Following mutations in a minibinder against an EthD family reductase

A tryptophan sits among methionine and leucine side chains on the surface of this target, an EthD family reductase from Mycobacteriales. Beside this greasy patch are a polar stretch of helix and a long loop carrying acidic residues. The binder is a helical miniprotein of 64 residues.

Target sequence: MSASALLLAYVQPTSPADEPEFNRWYDEVHIPQLIERVPGVRGARRYHVADAQFAGAPAPANSYLTVYEIDSENIADTVAEINTAMSDGSLELTTTLDGEVSPPVMHVFQPA

Starting binder: MNKMLEGMPLLPEHKEEVRKLIEEAKRKGMTREEFREGLVEILKEYGEPWAVFILAANFKKLVQ

Predicted structure:
Amino acid sequence: MSASALLLAYVQPTSPADEPEFNRWYDEVHIPQLIERVPGVRGARRYHVADAQFAGAPAPANSYLTVYEIDSENIADTVAEINTAMSDGSLELTTTLDGEVSPPVMHVFQPA
Amino acid sequence: MNKMLEGMPLLPEHKEEVRKLIEEAKRKGMTREEFREGLVEILKEYGEPWAVFILAANFKKLVQ
Repeated sequence: MSASALLLAYVQPTSPADEPEFNRWYDEVHIPQLIERVPGVRGARRYHVADAQFAGAPAPANSYLTVYEIDSENIADTVAEINTAMSDGSLELTTTLDGEVSPPVMHVFQPA
Repeated sequence: MNKMLEGMPLLPEHKEEVRKLIEEAKRKGMTREEFREGLVEILKEYGEPWAVFILAANFKKLVQ
């Protein structure tokens, strides 16, 4: 079934030393918690920046991308609930997500 | 000056209010939960979806 929207989250671990725990937390804790907590978040796939890039492309500030599939009748309500989940204390926290040098960048896309 | 806070994509006035909350949290010995609730009060609006999460996660670094 096609997603109603995608949430693209560009993120970075705090350091190379933190990267294994960042990936463990993201895969094993964060994504499962969001799917369980937020109606309409159906699933997610994670990607890391590839070696293959167009010539002259600047390196991205964030090396990781998560693509969340949103399947809901009201995308704005689902986005608001994600924001609530991130702030209401219901999700396990991590100190491995960079908020200093390369803070998260997030955008919601809908079918064209 | 907290470098993490300065780098976050927050409005300058929100950063100033978070700075004040951090100083208050230190002074009063707030718990992480009390600090998080203060952050929500400052950052109420959608558009800063990770800020409360990241700041609360770094409570010990910021407050202690």

The structures and effects on binding described here are a prediction model's presumably reasonable guesses, and none has been measured.

At the start, the binder's helix 4 lays Trp50, Phe53 and Ile54 across the patch, which includes the target's Trp25, Met86, Leu93 and Leu97. Helix 3 meets the target around Ser87, and helix 1 reaches its Glu100. Every mutation is in the binder, and each round is compared with the baseline, the best design so far.

Round 1 makes R36Y and E48A, and the design is predicted to bind much worse. Arg36, in helix 3, hydrogen-bonds to the backbone of the target's Ser87 and lies against Asp88 and Gly89. Tyrosine bonds to the Gly89 backbone instead and gives up the other two residues. Loop position 48 hardly engages the target either way, so the arginine is the likelier loss.

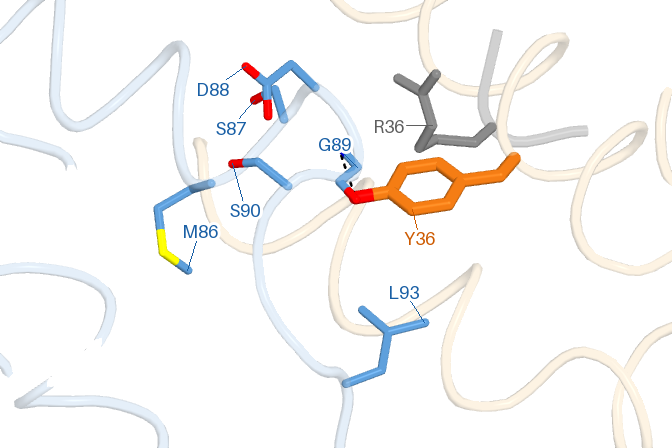
R36Y near the target's Ser87, Asp88 and Gly89, with the old side chain gray, the new one orange and target residues blue. In every panel, a dashed line is a polar contact in that particular model; the text follows the consensus of the predictions, so the two can differ.

Round 2 tries Y46N and K61H, and predicted affinity is about the same. The loop residue Tyr46 rests against the target's Val79 and Asn83, while Lys61 in helix 4 forms a salt bridge with its Glu100. Neither replacement keeps a steady contact, suggesting that these interactions contribute little here. The starting design remains the baseline.

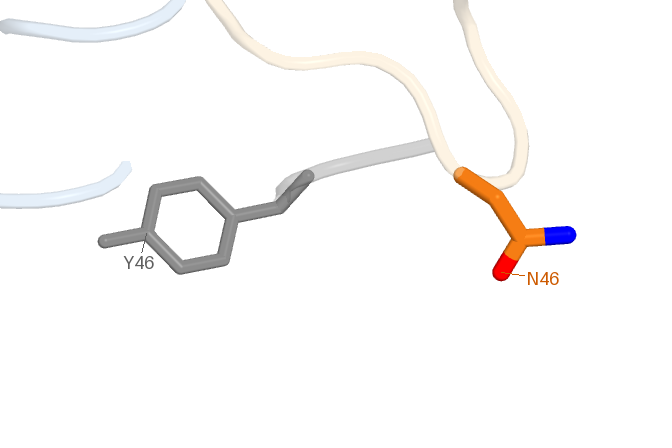
Y46N, with the old binder laid onto the new pose and no target residue close enough to draw.

With R36Q, E45D and F53W in round 3, the modelled interface deteriorates sharply. Gln36 loses the bond to the target's Ser87. In the patch, the larger Trp53 reaches the target's His30 but leaves Glu92, and loop position 45 stays out of contact. Either the lost bond or the bulkier ring could be responsible.

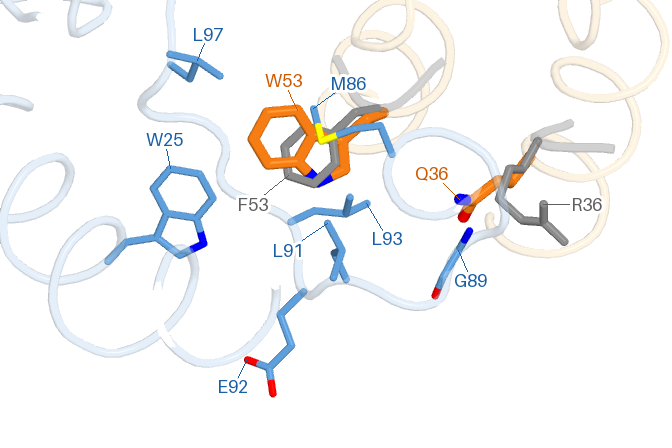
F53W and R36Q beside the target's Trp25, Met86, Gly89, Leu93 and Leu97.

Round 4 combines V40H, W50L and V52S, and predicted affinity is lower. In helix 3, His40 adds hydrogen bonds to the target's Ser87, although the binder's Arg36 loses its own. Leu50 keeps only the target's Pro104, where tryptophan also covered Met86, Leu97 and Met106, and Ser52 only grazes the serine that valine lay against. Lost hydrophobic cover on helix 4 may outweigh the new bonds.

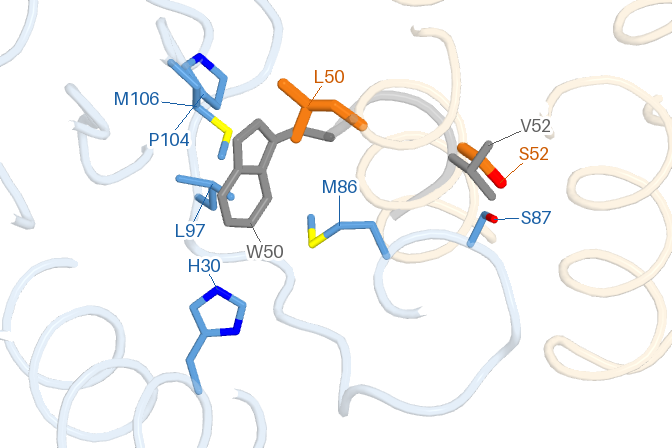
W50L and V52S with the target's Met86, Ser87, Leu97, Pro104 and Met106.

Round 5 introduces E48N and P49A, and the design is predicted to bind better. Position 48 still has no steady partner, and Ala49, at the start of helix 4, touches the target's Asn83 as proline did. The contacts do not explain the gain, though alanine does supply a backbone NH that proline lacks. Both mutations enter the baseline.

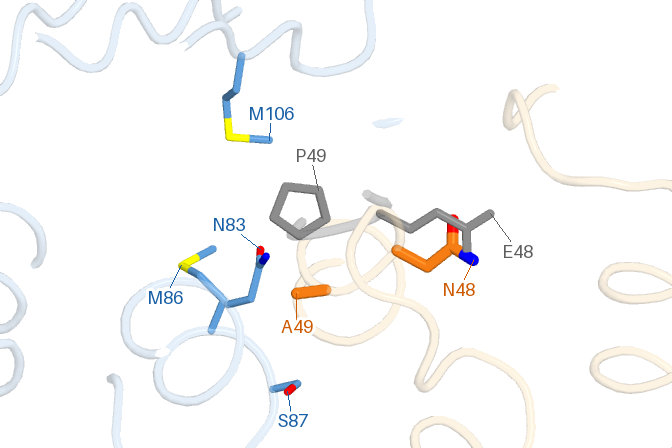
P49A and E48N near the target's Asn83, Met86 and Ser87.

In round 6, G7A, V40H and Y46S go in together, and the modelled interface improves. Where valine merely touched the target's Ser87, His40 hydrogen-bonds to its side chain and backbone and also meets Asp88. Ala7 in helix 1 gives up a faint touch on the target's Glu100, and position 46, already disengaged in this baseline, stays so. The backbones of the binder's Gly47 and Ala49 now bond to the target's Asn83. Histidine, this time with Trp50 and Val52 intact, is a plausible contributor, but it is not tested alone. All three mutations are carried forward.

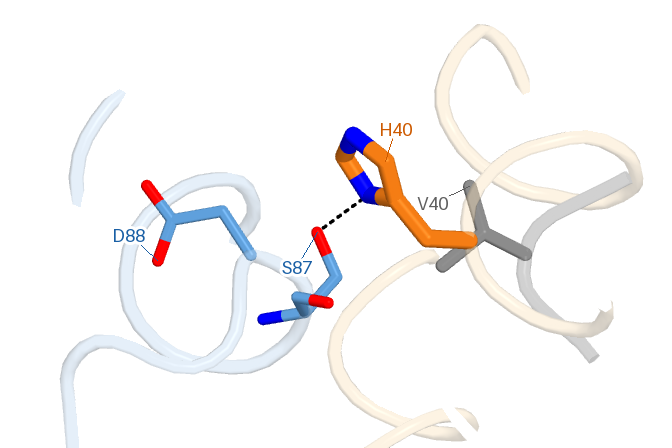
V40H beside the target's Ser87 and Asp88.

Round 7 applies the reversions H40V and A49P, and predicted affinity is far lower. Valine cannot hydrogen-bond to the target's Ser87, and proline has no NH to offer its Asn83. The backbone bonds from the binder's Gly47 and Trp50 to that asparagine also vanish. Both polar attachments are disrupted at once, so their shares cannot be separated.

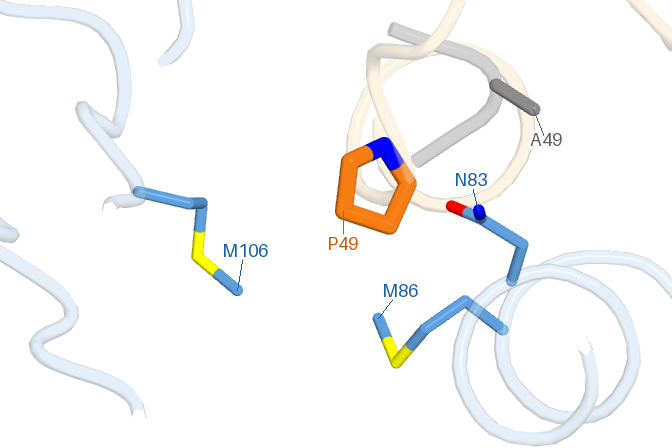
A49P near the target's Asn83, Met86 and Met106, with the old binder laid onto the new pose.

Round 8 tests M4D and I54F, and the binder is predicted to bind far worse. Met4 in helix 1 lies along the target's Gly99 and Glu100, and aspartate puts a negative charge next to that glutamate. Phe54 touches Gly99 but loses isoleucine's hold on the target's Leu97 and Pro104. Charge repulsion and a poorly fitting ring are both plausible causes.

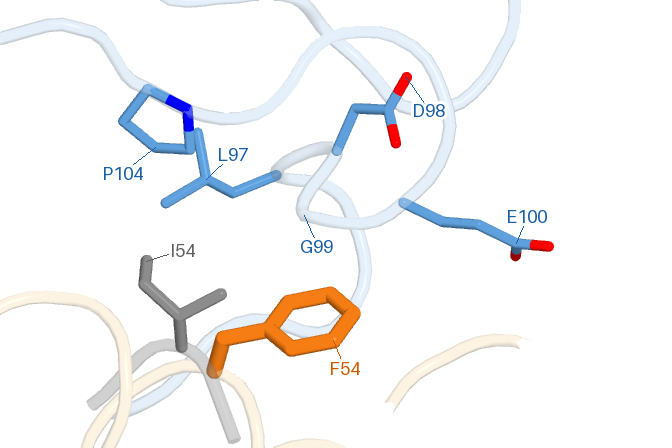
I54F with the target's Leu97, Gly99, Glu100 and Pro104.

Round 9 brings R32E, R36L and F53L, and the modelled interface deteriorates greatly. In helix 3, Glu32 mostly withdraws from the target's Leu93, and Leu36 cannot bond to its Ser87. Phe53 had spanned the target's Trp25, His30, Met86, Leu91, Glu92, Leu93 and Leu97, whereas leucine retains only Met86. A smaller side chain probably leaves this hollow underfilled.

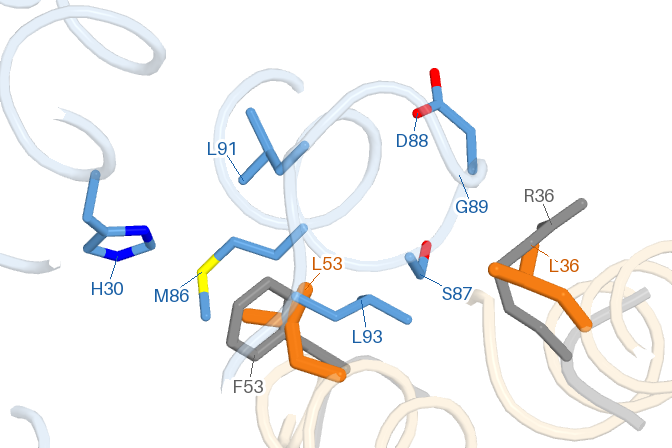
F53L and R36L among the target's His30, Met86, Ser87, Gly89 and Leu93.

After M4Q and V52I in round 10, predicted affinity is much lower. Gln4 keeps the target's Glu100 but not Gly99, and Ile52 touches its Ser87 as valine did. The larger change is indirect: the binder's His40 loses its hold on that serine. The extra carbon of isoleucine may crowd this junction.

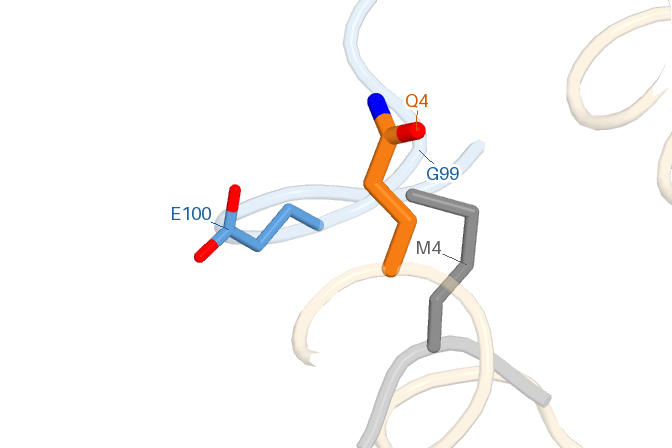
M4Q next to the target's Gly99 and Glu100.

Round 11 pairs R32K with R36E, and the design is predicted to bind much worse. Lys32 only brushes the target's Leu93, which arginine lay against. Glu36 loses the bond to the Ser87 backbone, as expected when a hydrogen-bond donor becomes an acceptor, and brings negative charge toward the region of the target's Asp88.

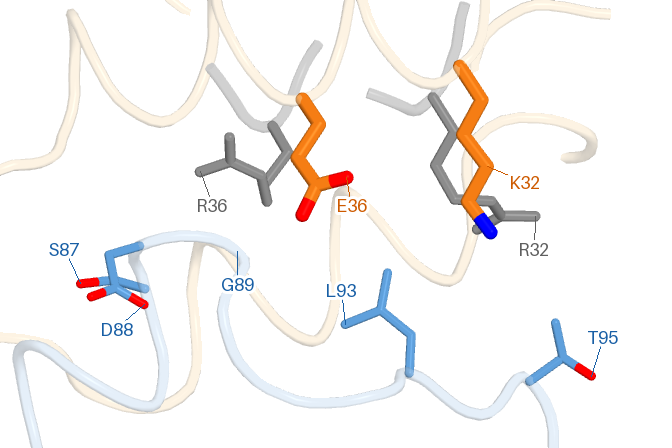
R36E and R32K near the target's Ser87, Asp88, Gly89 and Leu93.

Round 12 makes A49P and W50Y, and the modelled interface deteriorates badly. Tyr50 hydrogen-bonds to the target's His30, and both new residues touch more of the patch. Yet the binder's positions 47, 49 and 50 all lose their backbone bonds to the target's Asn83. The added contacts apparently cannot make up for that.

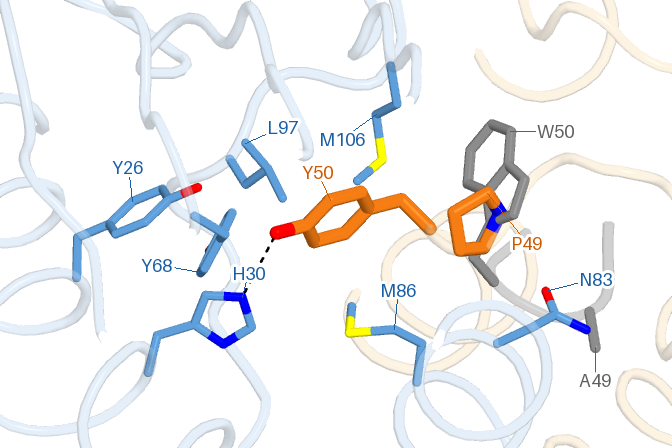
W50Y and A49P with the target's His30, Asn83, Met86, Leu97 and Met106.

Round 13 tries M4I and E37K, and predicted affinity is higher. Ile4 stays against the target's Glu100 and lets go of Gly99, while position 37 in helix 3 has no steady contact before or after. The contacts offer no clear reason, though swapping a negative charge for a positive one may suit the acidic target. Both mutations join the baseline.

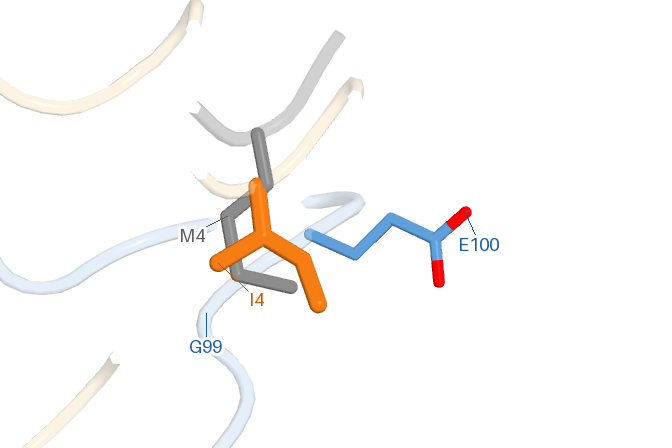
M4I beside the target's Gly99 and Glu100.

With K3Y and R36S, the round 14 design is predicted to bind far worse. Tyr3 in helix 1 keeps lysine's contact with the target's Glu100, without its complementary charge. Ser36 seems too short to replace arginine, losing the bond to the target's Ser87 and the contacts with Asp88 and Gly89.

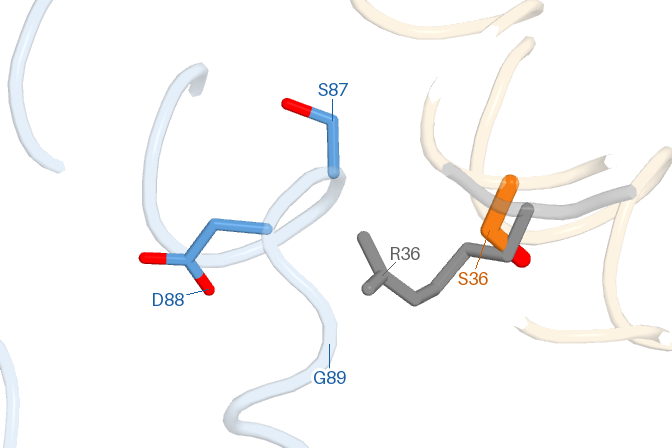
R36S facing the target's Ser87, Asp88 and Gly89.

Round 15 combines H40R and W50Y, and predicted affinity is sharply lower. Arg40 bonds to the side chain of the target's Ser87 but misses the backbone that histidine also reached. Tyr50 again finds the target's His30, and the backbone bonds to Asn83 again disappear, this time with Ala49 present. Tyrosine may therefore unsettle the start of helix 4, although Arg40 could share the blame.

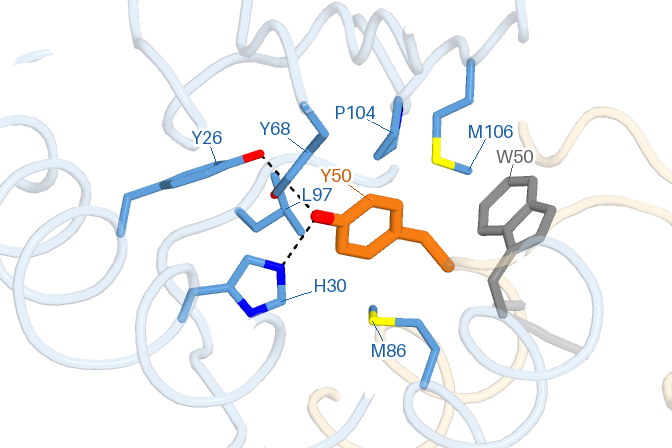
W50Y among the target's His30, Met86, Leu97, Pro104 and Met106.

In round 16, R36M and N48S cause the modelled interface to deteriorate steeply. Methionine is long enough to touch the target's Ser87 and Gly89 but lacks arginine's hydrogen-bond donors. Ser48 loses only a faint contact with the target's Asn83. Reach alone does not seem enough at position 36.

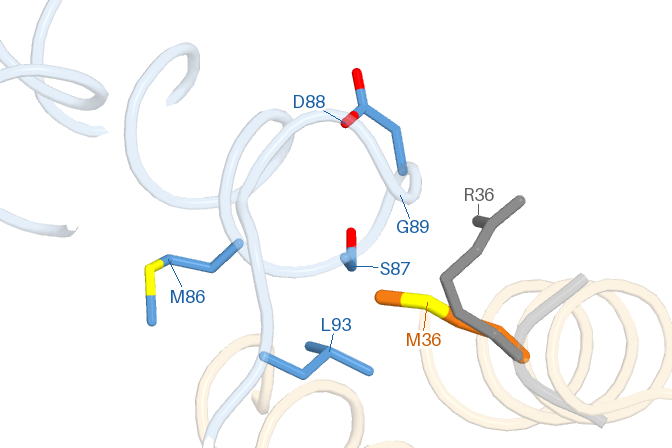
R36M near the target's Ser87, Asp88 and Gly89.

Round 17 introduces A57L and K61R in helix 4, and the design is predicted to bind much worse. Arg61 preserves the salt bridge with the target's Glu100. Leu57 presses against its Thr94 and Leu97, where alanine only skimmed the loop, while the binder's Ile54 loses Leu97 and Phe53 loses Glu92. The added bulk may push its neighbors off the surface.

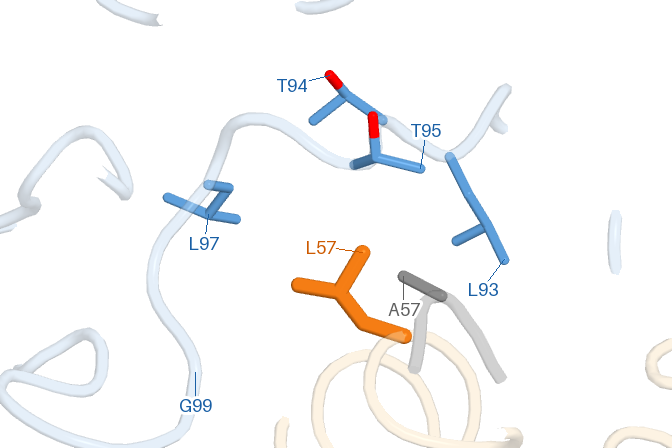
A57L against the target's Leu93, Thr94, Thr95 and Leu97.

Round 18 tests A7S and H40L, and predicted affinity is far lower. Ser7 gains hydrogen bonds to the backbone of the target's Gly99 and Glu100, where alanine made only glancing contacts. Leu40, however, is nonpolar and hardly reaches the target's Ser87, and the backbone bonds to Asn83 are lost too. The gain at helix 1 seems unable to offset these losses.

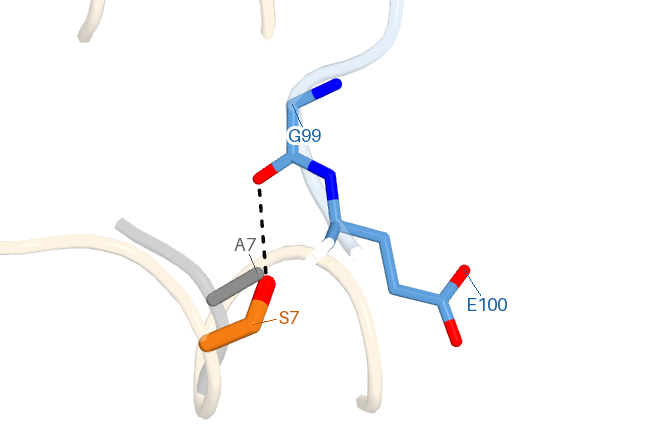
A7S beside the target's Gly99 and Glu100, with the old binder laid onto the new pose.

The best design is the baseline from round 13, carrying M4I, G7A, E37K, V40H, Y46S, E48N and P49A. It is predicted to bind far better than the starting design, and its interface is modelled with confidence.

Final binder: MNKILEAMPLLPEHKEEVRKLIEEAKRKGMTREEFRKGLHEILKESGNAWAVFILAANFKKLVQ

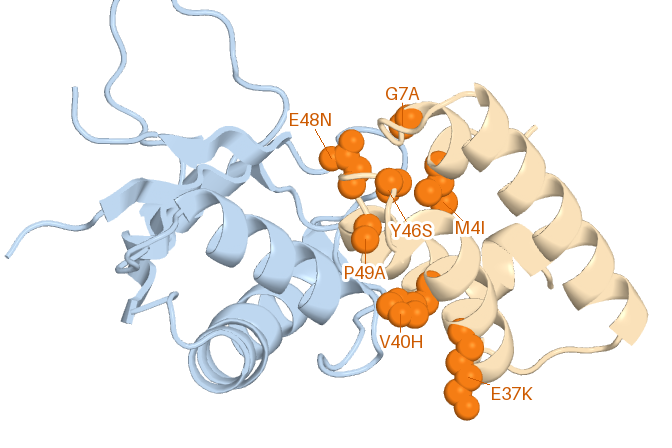
The whole final complex, with the target pale blue, the binder pale orange and side chains that differ from the start as orange spheres.

Because the mutations came in groups, the preferences at single positions remain inferences. The predictions favor a hydrophobic face on helix 4, with Phe53 filling the hollow by the target's Trp25 and Met86, flanked by Trp50 and Ile54, and with modestly sized Val52 and Ala57 nearby. They favor side chains that can hydrogen-bond to the target's Ser87, namely the binder's long, positive Arg36 and its His40. They also favor a free backbone NH at position 49, which joins those of 47 and 50 in bonding to the target's Asn83.

Near the target's Glu100, the favored design has the binder's Lys3, hydrophobic Ile4 and Lys61, though the last appeared dispensable early on. The predictions argue against proline at 49, replacing Arg36 or His40, resizing the hydrophobic residues of helix 4, and placing acidic side chains near the target's Asp88 or Glu100. New contacts at the edges are not favored when they come at the expense of the bonds to Ser87 and Asn83.